An acidic protein surface poses an awkward chemical problem. Carboxylates are comfortable in water, and a binder that covers them has to replace that water while also fitting the greasy groups in between. Our target, a colicin/pyocin immunity protein from Actinomycetes, presented just such a mixture. Structures and outcomes alike were computed, so better and worse here reflect predictions rather than measured affinities.

The target sequence was: MSERERLIEIVQRLMDGDYSSEEEVDSLVAEFQGGVLDPAATELIFWSTDHFDHEPTAAEVVDRALSYSPIEL

The starting antibody Fv was: VH: EVQLVESGGGLVKPGGSLRLSCAASGFDFERAIMNWVRQAPGKGLEWVGRIRSKTFNYPTDYAAPVKGRFTISRDDSKNTLYLQMNSLKSEDTAVYYCTTPRRGPPTGELTYYWGQGTLVTVSS VL: QSVLTQPPSVSGAPGQRVTISCTGSSSNIGAGYNVYWYQQLPGTAPKLIIYGSNKRPSGVPDRFSASKSGPSASLAITGLQAEDEADYYCQSYDSSLNHRMVFGTGTKVTVL

Predicted starting complex, target first:
């Protein structure tokens, strides 16, 4: 499983509520955040309406987070 | 609580103009994507257009049948969305709804809030 | 213009189960976008009954359920009741149309 595919699986689980505890949510969030450069990456999942013009797929969230550039002119 | 209230509908002749308003409350309107959707009598739901938030400098997109005739705008200081309709045709006769996708607390699950609609009738 | 196809009508007797299909393509439901379902009673605004492809808002009875598979989605109503007689629409997004909202053609549910 590629890094991208793993991140997509994590995001899909978070979006679906596919977890059983707060500890599991914290672990999934930490793994996702650790795999991407965007410091606001969790907002792409939990506040997606601030970042997308539609409800994104898990793949769109991951690809946005992976394409983040710290400096953009 | 989230509320959306459309107004400004009425009877207008072909070739005329009308401006619809959608008054919003109960959420951070400035950050919201807003959509217009219409429904002709006895017909299905049809997307008309959308406007994105101030963060993106308010880009708009329109359905082909209305492009060039309809203009979506918003005034964030008044929490109000607008639809300017020009060169109206009989096929523009519909109930017009505003709708927005919002994540609602406490779970952050994404839903759609809809207004109750305003009727536009384009007739001779 | 409708992008998602639904049957024009379905019917069932009280207490029965009916299903409504919503057929899309690889650029909408098949791309993984969630599906929303709306119930519209005569003379009223659409009411959201399913979001996130299979979740119910508060106040929507559990006899409404939904799923999706590939480019298609389905709404099921079990224990059909007279008040379920309405028009039903699916909705998603379409990447080939700049991620605009796309609606199904609509299905009239008749309770016999």
């Amino acid at each position: 499983m590629s890094e991208r595919e793993r991140l997509i699986e994590i995001v899909q689980r978070l979006m679906d509520g596919d977890y059983s505890s707060e500890e599991e949510v914290d672990s999934l969030v930490a793994e996702f955040q650790g795999g991407v450069l965007d410091p606001a990456a969790t907002e792409l999942i939990f506040w997606s309406t601030d970042h997308f013009d539609h409800e994104p797929t898990a793949a769109e969230v991951v690809d946005r987070a992976l394409s983040y550039s710290p400096i953009e002119l | 609580e989230v509320q959306l209230v459309e107004s400004g509908g009425g009877l207008v002749k072909p070739g005329g103009s009308l401006r619809l308003s959608c008054a919003a409350s109960g959420f951070d309107f400035e950050r919201a994507i807003m959509n217009w959707v219409r429904q002709a009598p006895g017909k299905g739901l049809e997307w008309v257009g959308r406007i994105r938030s101030k963060t993106f400098n308010y880009p708009t997109d329109y359905a082909a049948p209305v492009k060039g005739r309809f203009t979506i705008s918003r005034d964030d200081s008044k929490n109000t969305l607008y639809l300017q309709m020009n060169s109206l045709k009989s096929e523009d006769t519909a109930v017009y709804y505003c709708t927005t996708p919002r994540r609602g607390p406490p779970t952050g699950e994404l839903t759609y809030y809809w207004g109750q609609g305003t009727l536009v009738t384009v007739s001779s | 213009q409708s992008v998602l196809t639904q049957p024009p009508s379905v019917s069932g007797a009280p207490g029965q189960r009916v299903t409504i299909s919503c057929t899309g393509s690889s650029s909408n439901i098949g791309a993984g976008y969630n599906v929303y379902w709306y119930q519209q009673l005569p003379g009223t605004a659409p009411k959201l009954i399913i979001y996130g492809s299979n979740k119910r808002p508060s106040g929507v009875p559990d006899r409404f359920s939904a799923s999706k598979s590939g480019p298609s989605a389905s709404l099921a109503i079990t224990g059909l009741q007279a008040e379920d007689e309405a028009d039903y629409y699916c909705q998603s997004y379409d990447s080939s149309l700049n991620h605009r909202m796309v609606f199904g053609t609509g299905t009239k549910v008749t309770v016999l």

Numbering ran sequentially along each chain. Binder residues are marked heavy-chain or light-chain, and the others belong to the target. Each mutant was built on and compared with the working design, the best so far.

## Mutant 1

With heavy-chain I33→Q and light-chain H99→L, the binder was predicted to grip the target worse. The isoleucine had rested against D53, while the histidine lay on H54 and hydrogen-bonded to E60. Leucine could not make that bond, but the mutant's placement was too uncertain to reveal new contacts.

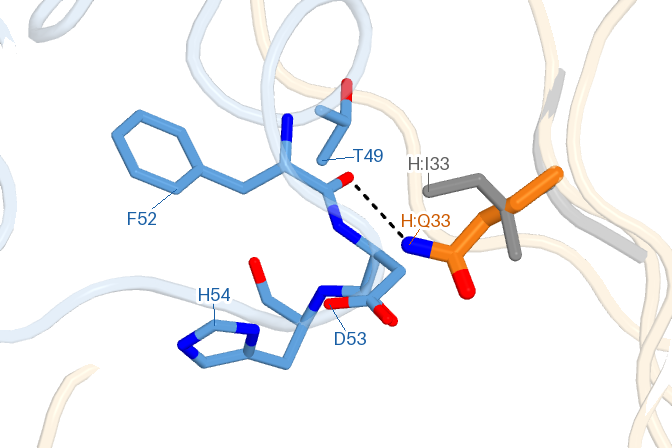
Heavy-chain I33→Q near T49, F52, D53 and H54, with the old side chain gray, the new one orange and target residues blue. Throughout, dashed lines are the polar contacts of just the one model drawn; a bond that most other predictions lack is treated as absent in the text.

## Mutant 2

Heavy-chain R31→K with light-chain H99→G was flagged for lower predicted affinity. Lysine kept the charge that had paired arginine with D50, whereas glycine left nothing to reach H54 or E60. That made the histidine the likelier loss, although no reliable complex emerged.

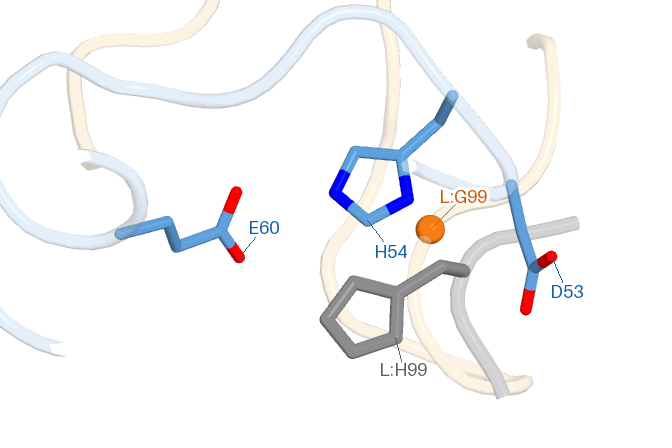
Light-chain H99→G near D53, H54 and E60.

## Mutant 3

On this prediction, light-chain Y36→W and Y93→L would make binding weaker. The first tyrosine had hydrogen-bonded to E55, and the second lay against H54 and E55. Both hydroxyls were gone, plausibly leaving the glutamate poorly accommodated, but the new arrangement was unresolved.

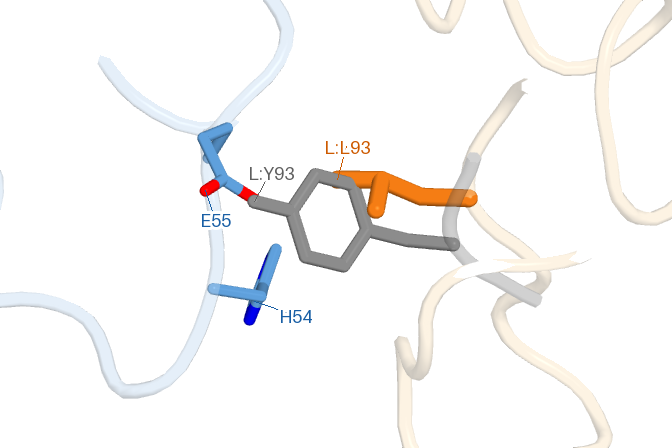
Light-chain Y93→L beside H54 and E55.

## Mutant 4

Introducing light-chain N34→S and H99→G lowered predicted affinity sharply. The asparagine had hydrogen-bonded to E55, which a shorter serine might not reach, and the ring against H54 was removed as well. Without a trustworthy structure, this remained an inference.

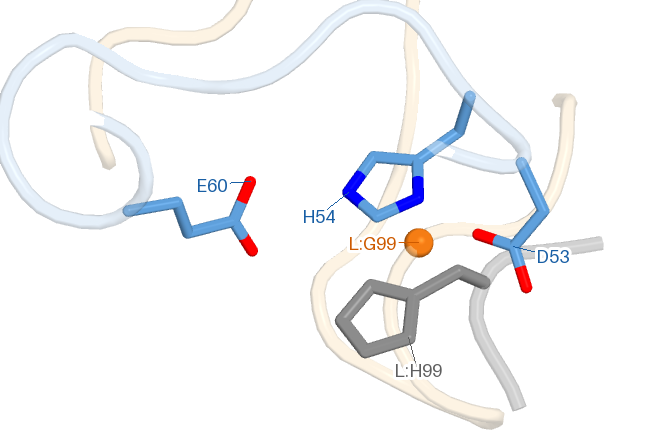
Light-chain H99→G near D53, H54 and E60.

## Mutant 5

With heavy-chain F56→L and light-chain Y33→G, the modelled grip loosened. The phenylalanine had covered H51, and the tyrosine had spanned H54, T57 and E60, hydrogen-bonding to the last. Losing both rings probably cost contact area, though the mutant could not be placed reliably.

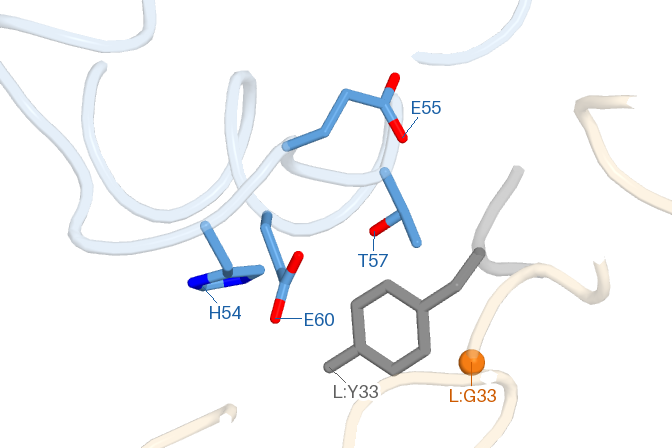
Light-chain Y33→G near H54, E55, T57 and E60.

## Mutant 6

For heavy-chain T111→L with light-chain H99→G, the computed affinity pointed down. The threonine, in CDR-H3, had no lasting hold on the target, so suspicion again fell on the histidine. The binding geometry was uncertain here too.

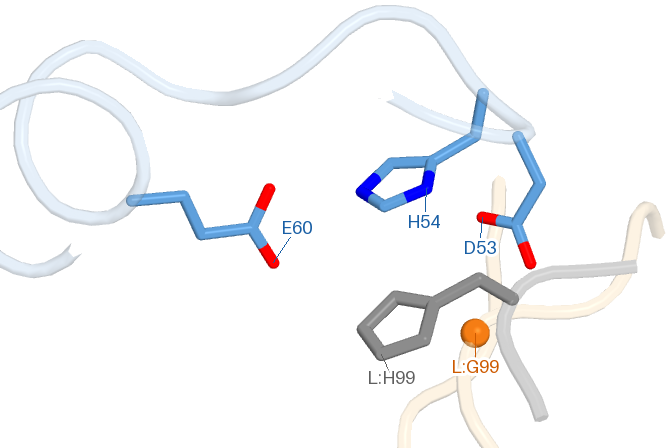
Light-chain H99→G near D53, H54 and E60, with the mutant laid onto the earlier design's pose.

## Mutant 7

Light-chain N34→Q and K55→Y were predicted to make binding stronger. The longer glutamine left E55 to lie against M15 and bond to its backbone, as the lysine had done before. The tyrosine spread across D16, G17 and Y19, hydrogen-bonding to Y19 and the L14 backbone. A flat ring with a polar tip seemed well suited to backbone left open around a glycine.

Elsewhere, heavy-chain R50 lost its salt bridge to D53, while heavy-chain R52 gained a bond to that residue's backbone and heavy-chain F56 settled against F52 and D53. Both substitutions entered the working design.

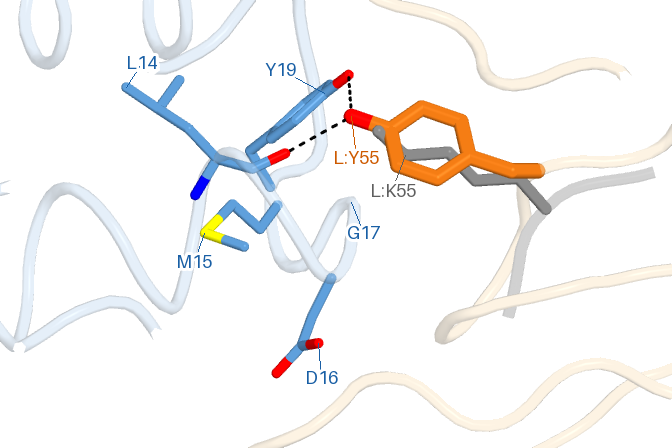
Light-chain K55→Y near L14, M15, D16, G17 and Y19, with the old binder laid onto the new pose.

## Mutant 8

Introducing light-chain Y55→N and H99→R reduced the expected affinity. Asparagine was probably too small to stretch from L14 to Y19, and arginine replaced the ring against H54 with a flexible charge. No dependable structure showed where either went.

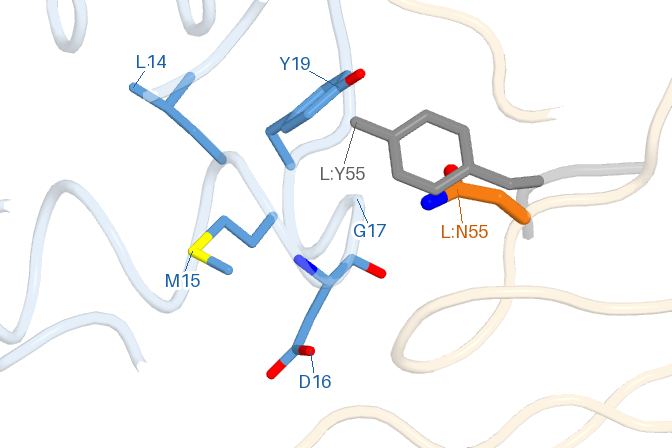
Light-chain Y55→N near L14, M15, D16, G17 and Y19, with the mutant laid onto the earlier design's pose.

## Mutant 9

With heavy-chain R31→K, G104→I and P105→G, plus light-chain S53→K, the binder was predicted to grip far better. Light-chain K53 kept the serine's backbone bond to D16 and added a salt bridge to D18. Nearby, light-chain Q34 and N54 gained hydrogen bonds with D16.

The heavy-chain changes mostly gave up contact: K31 lost the D50 salt bridge, I104 had no regular partner, and G105 only grazed W47, where proline had rested. The new charge pair was an attractive explanation, but it was never isolated. All four substitutions were carried forward.

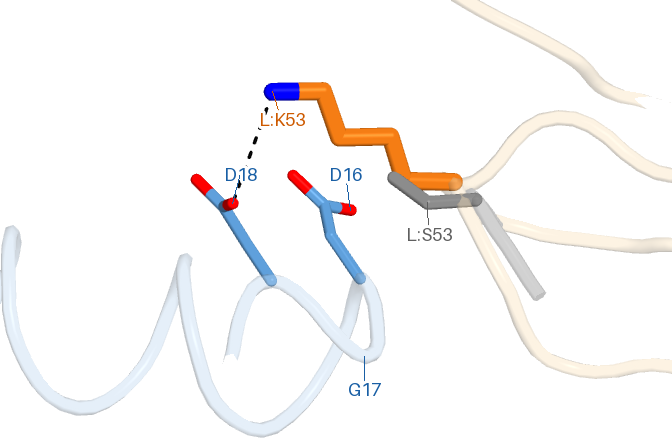
Light-chain S53→K beside D16, G17 and D18.

## Mutant 10

Heavy-chain F56→R with light-chain H99→T was flagged for a steep fall in predicted affinity. Threonine still touched H54. Arginine formed a salt bridge with D53 but abandoned F52, and light-chain Q34 and N54 lost their bonds with D16. Even on this acidic surface, an extra charge pair apparently could not offset those losses.

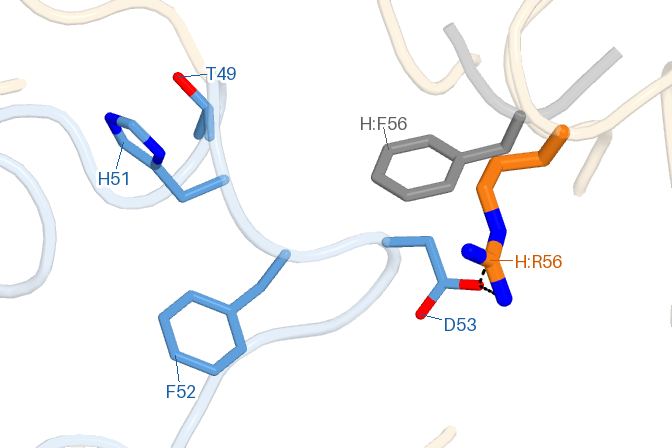
Heavy-chain F56→R near T49, H51, F52 and D53.

## Mutant 11

On this prediction, heavy-chain F56→N and R103→L would weaken binding. Asparagine kept D53 but lost F52. The arginine had lain along F46 and W47 while bonding to the I45 backbone, and leucine, with no donor in its side chain, retained only W47. Heavy-chain K31 gained a salt bridge to D50, evidently without compensating.

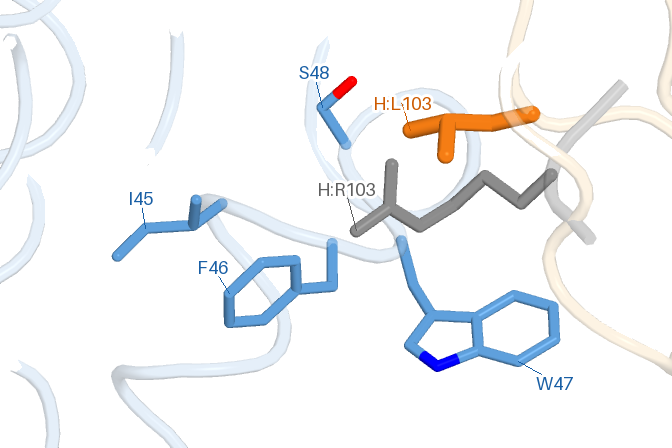
Heavy-chain R103→L near I45, F46, W47 and S48.

## Mutant 12

Introducing heavy-chain I33→L, R52→K and G108→N with light-chain Y36→P lowered modelled affinity greatly. The heavy-chain changes looked mild, since leucine still brushed D53, lysine preserved the arginine's interactions with it, and asparagine leaned on F46. Proline, however, lost the tyrosine's hold on E55, and light-chain Q34 and N54 let go of D16. The light chain seemed the likelier source of trouble.

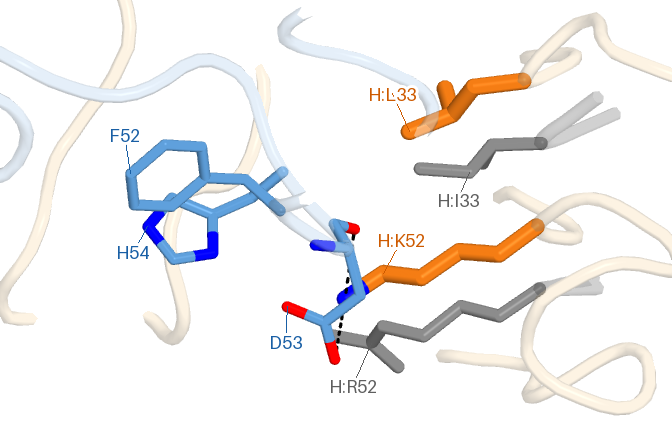
Heavy-chain R52→K and I33→L near F52, D53 and H54.

## Mutant 13

With heavy-chain T55→L and P101→I, the predicted grip improved. Leucine lay against D50, which threonine had only skimmed, and isoleucine just reached E55, where proline had no consistent contact. Neither added a polar bond, suggesting a closer fit of shapes. Both joined the working design.

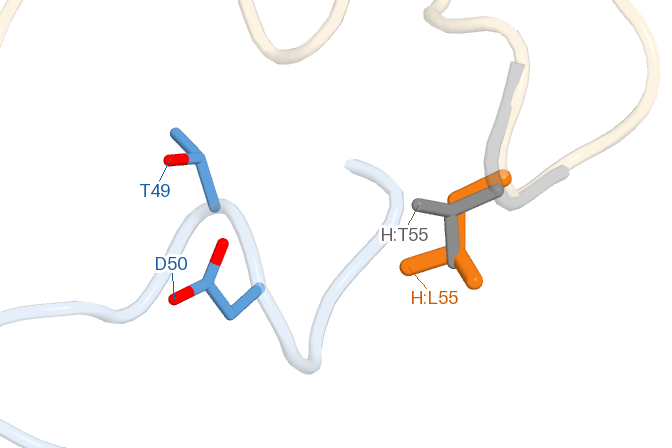
Heavy-chain T55→L beside T49 and D50.

## Mutant 14

For heavy-chain K31→Y, L55→N, F56→R and P106→L, computed affinity pointed steeply down. Tyrosine lost the lysine's faint contact with T49 and D50, and the new leucine merely brushed W47 instead of F46. Asparagine released D50, while arginine lost F52 without forming a salt bridge. Stripping nonpolar surface from CDR-H2 was a plausible cause.

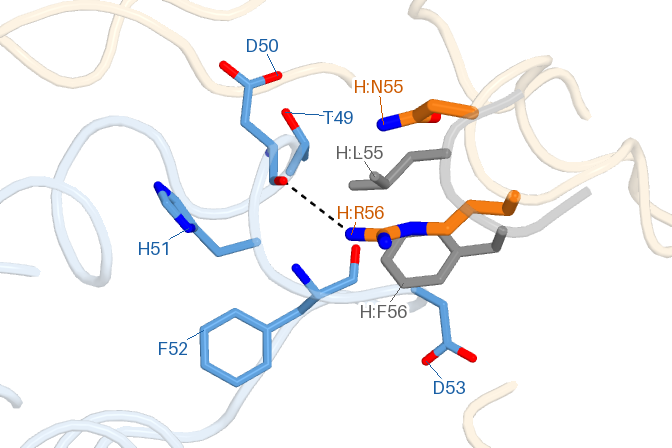
Heavy-chain F56→R and L55→N near T49, D50, H51, F52 and D53.

## Mutant 15

Heavy-chain L55→N and light-chain Q34→Y were expected to make binding much weaker. Asparagine hardly reached D50. Tyrosine bonded to M15 and D16 as glutamine had, and even added contact, but light-chain K53 lost its backbone bond to D16 and its close fit against D18. The larger ring may have disturbed its neighbours.

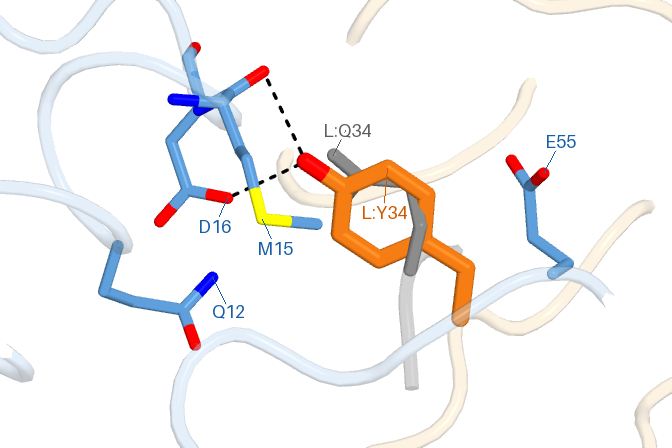
Light-chain Q34→Y near Q12, M15, D16 and E55.

## Mutant 16

Introducing heavy-chain L55→E with light-chain G52→L, N54→D and Y55→W cut predicted affinity heavily. Glutamate made only glancing contact with the like-charged D50. Leucine pressed on D16, but aspartate and tryptophan lost their predecessors' hold on the stretch from L14 to Y19, and the light-chain K53 salt bridge to D18 vanished. Charge repulsion and crowding could both have contributed.

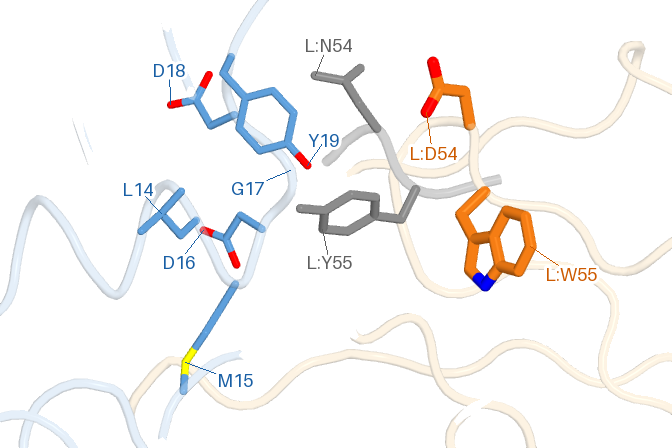
Light-chain Y55→W and N54→D near L14, M15, D16, G17, D18 and Y19.

## Mutant 17

With heavy-chain F56→I and light-chain G52→T, the modelled grip was far worse. Isoleucine kept D53 but lost F52, so being hydrophobic did not appear sufficient. Threonine pressed against D16, which glycine had scarcely met, and light-chain N54 lost its backbone bond there. The glycine had perhaps left room for the backbones to approach.

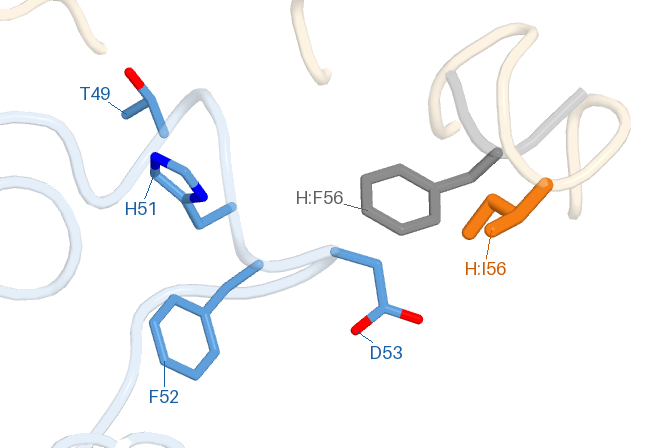
Heavy-chain F56→I near T49, H51, F52 and D53.

## Mutant 18

Heavy-chain I33→P and G105→L with light-chain Y55→K and H99→G were flagged for much lower predicted affinity. Proline contacted T49 instead of D53, leucine only grazed F46 and W47 as before, and glycine lost H54. Lysine held only G17 of the tyrosine's broad patch. Heavy-chain R52 also lost its salt bridge to D53 and light-chain Y36 released E55, so the damage appeared widespread.

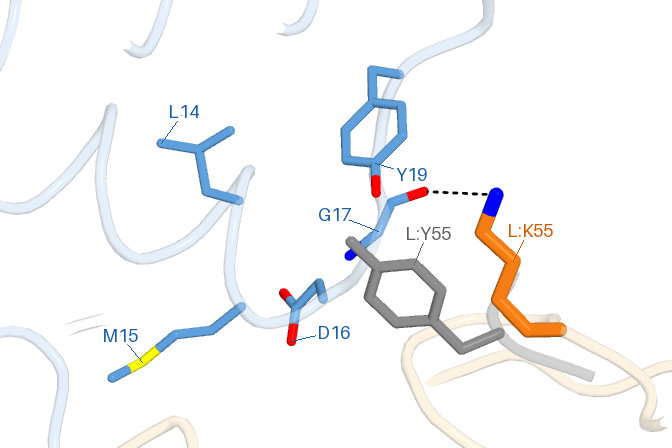
Light-chain Y55→K near L14, M15, D16, G17 and Y19.

## What the predictions favored

The best design was mutant 13, which had a confidently modelled interface and was predicted to bind far better than the start.

Its sequence was: VH: EVQLVESGGGLVKPGGSLRLSCAASGFDFEKAIMNWVRQAPGKGLEWVGRIRSKLFNYPTDYAAPVKGRFTISRDDSKNTLYLQMNSLKSEDTAVYYCTTIRRIGPTGELTYYWGQGTLVTVSS VL: QSVLTQPPSVSGAPGQRVTISCTGSSSNIGAGYQVYWYQQLPGTAPKLIIYGKNYRPSGVPDRFSASKSGPSASLAITGLQAEDEADYYCQSYDSSLNHRMVFGTGTKVTVL

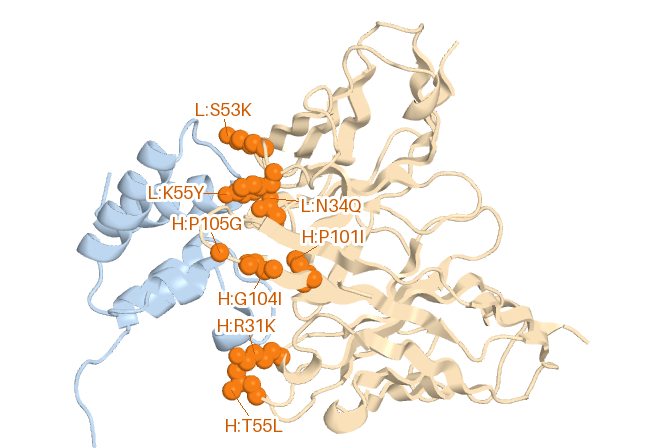
The whole final complex, with the target pale blue, the binder pale orange and side chains that differ from the start as orange spheres.

Because substitutions always came in groups, each preference was an inference. Along L14 to Y19, the predictions favored a light-chain tyrosine at 55, amides at 34 and 54 for hydrogen bonding, and a space-saving glycine at 52. Light-chain K53 paired with D18, and light-chain framework residue K68 with D16.

Along F46 to T57, they favored a nonpolar heavy-chain L55 against D50, an aromatic heavy-chain F56 against F52, and heavy-chain I33 beside D53. Heavy-chain R52 and R103 supplied positive charge to D53 and E55, the latter also resting on F46. Light-chain Y36 and Y93 surrounded E55, with light-chain H99 on H54 and light-chain Y33 on T57.

The predictions argued against giving up those rings, crowding D16, or placing new acids beside the target's own. They favored positive charge where it reached a carboxylate while leaving the aromatic contacts and backbone hydrogen bonds intact.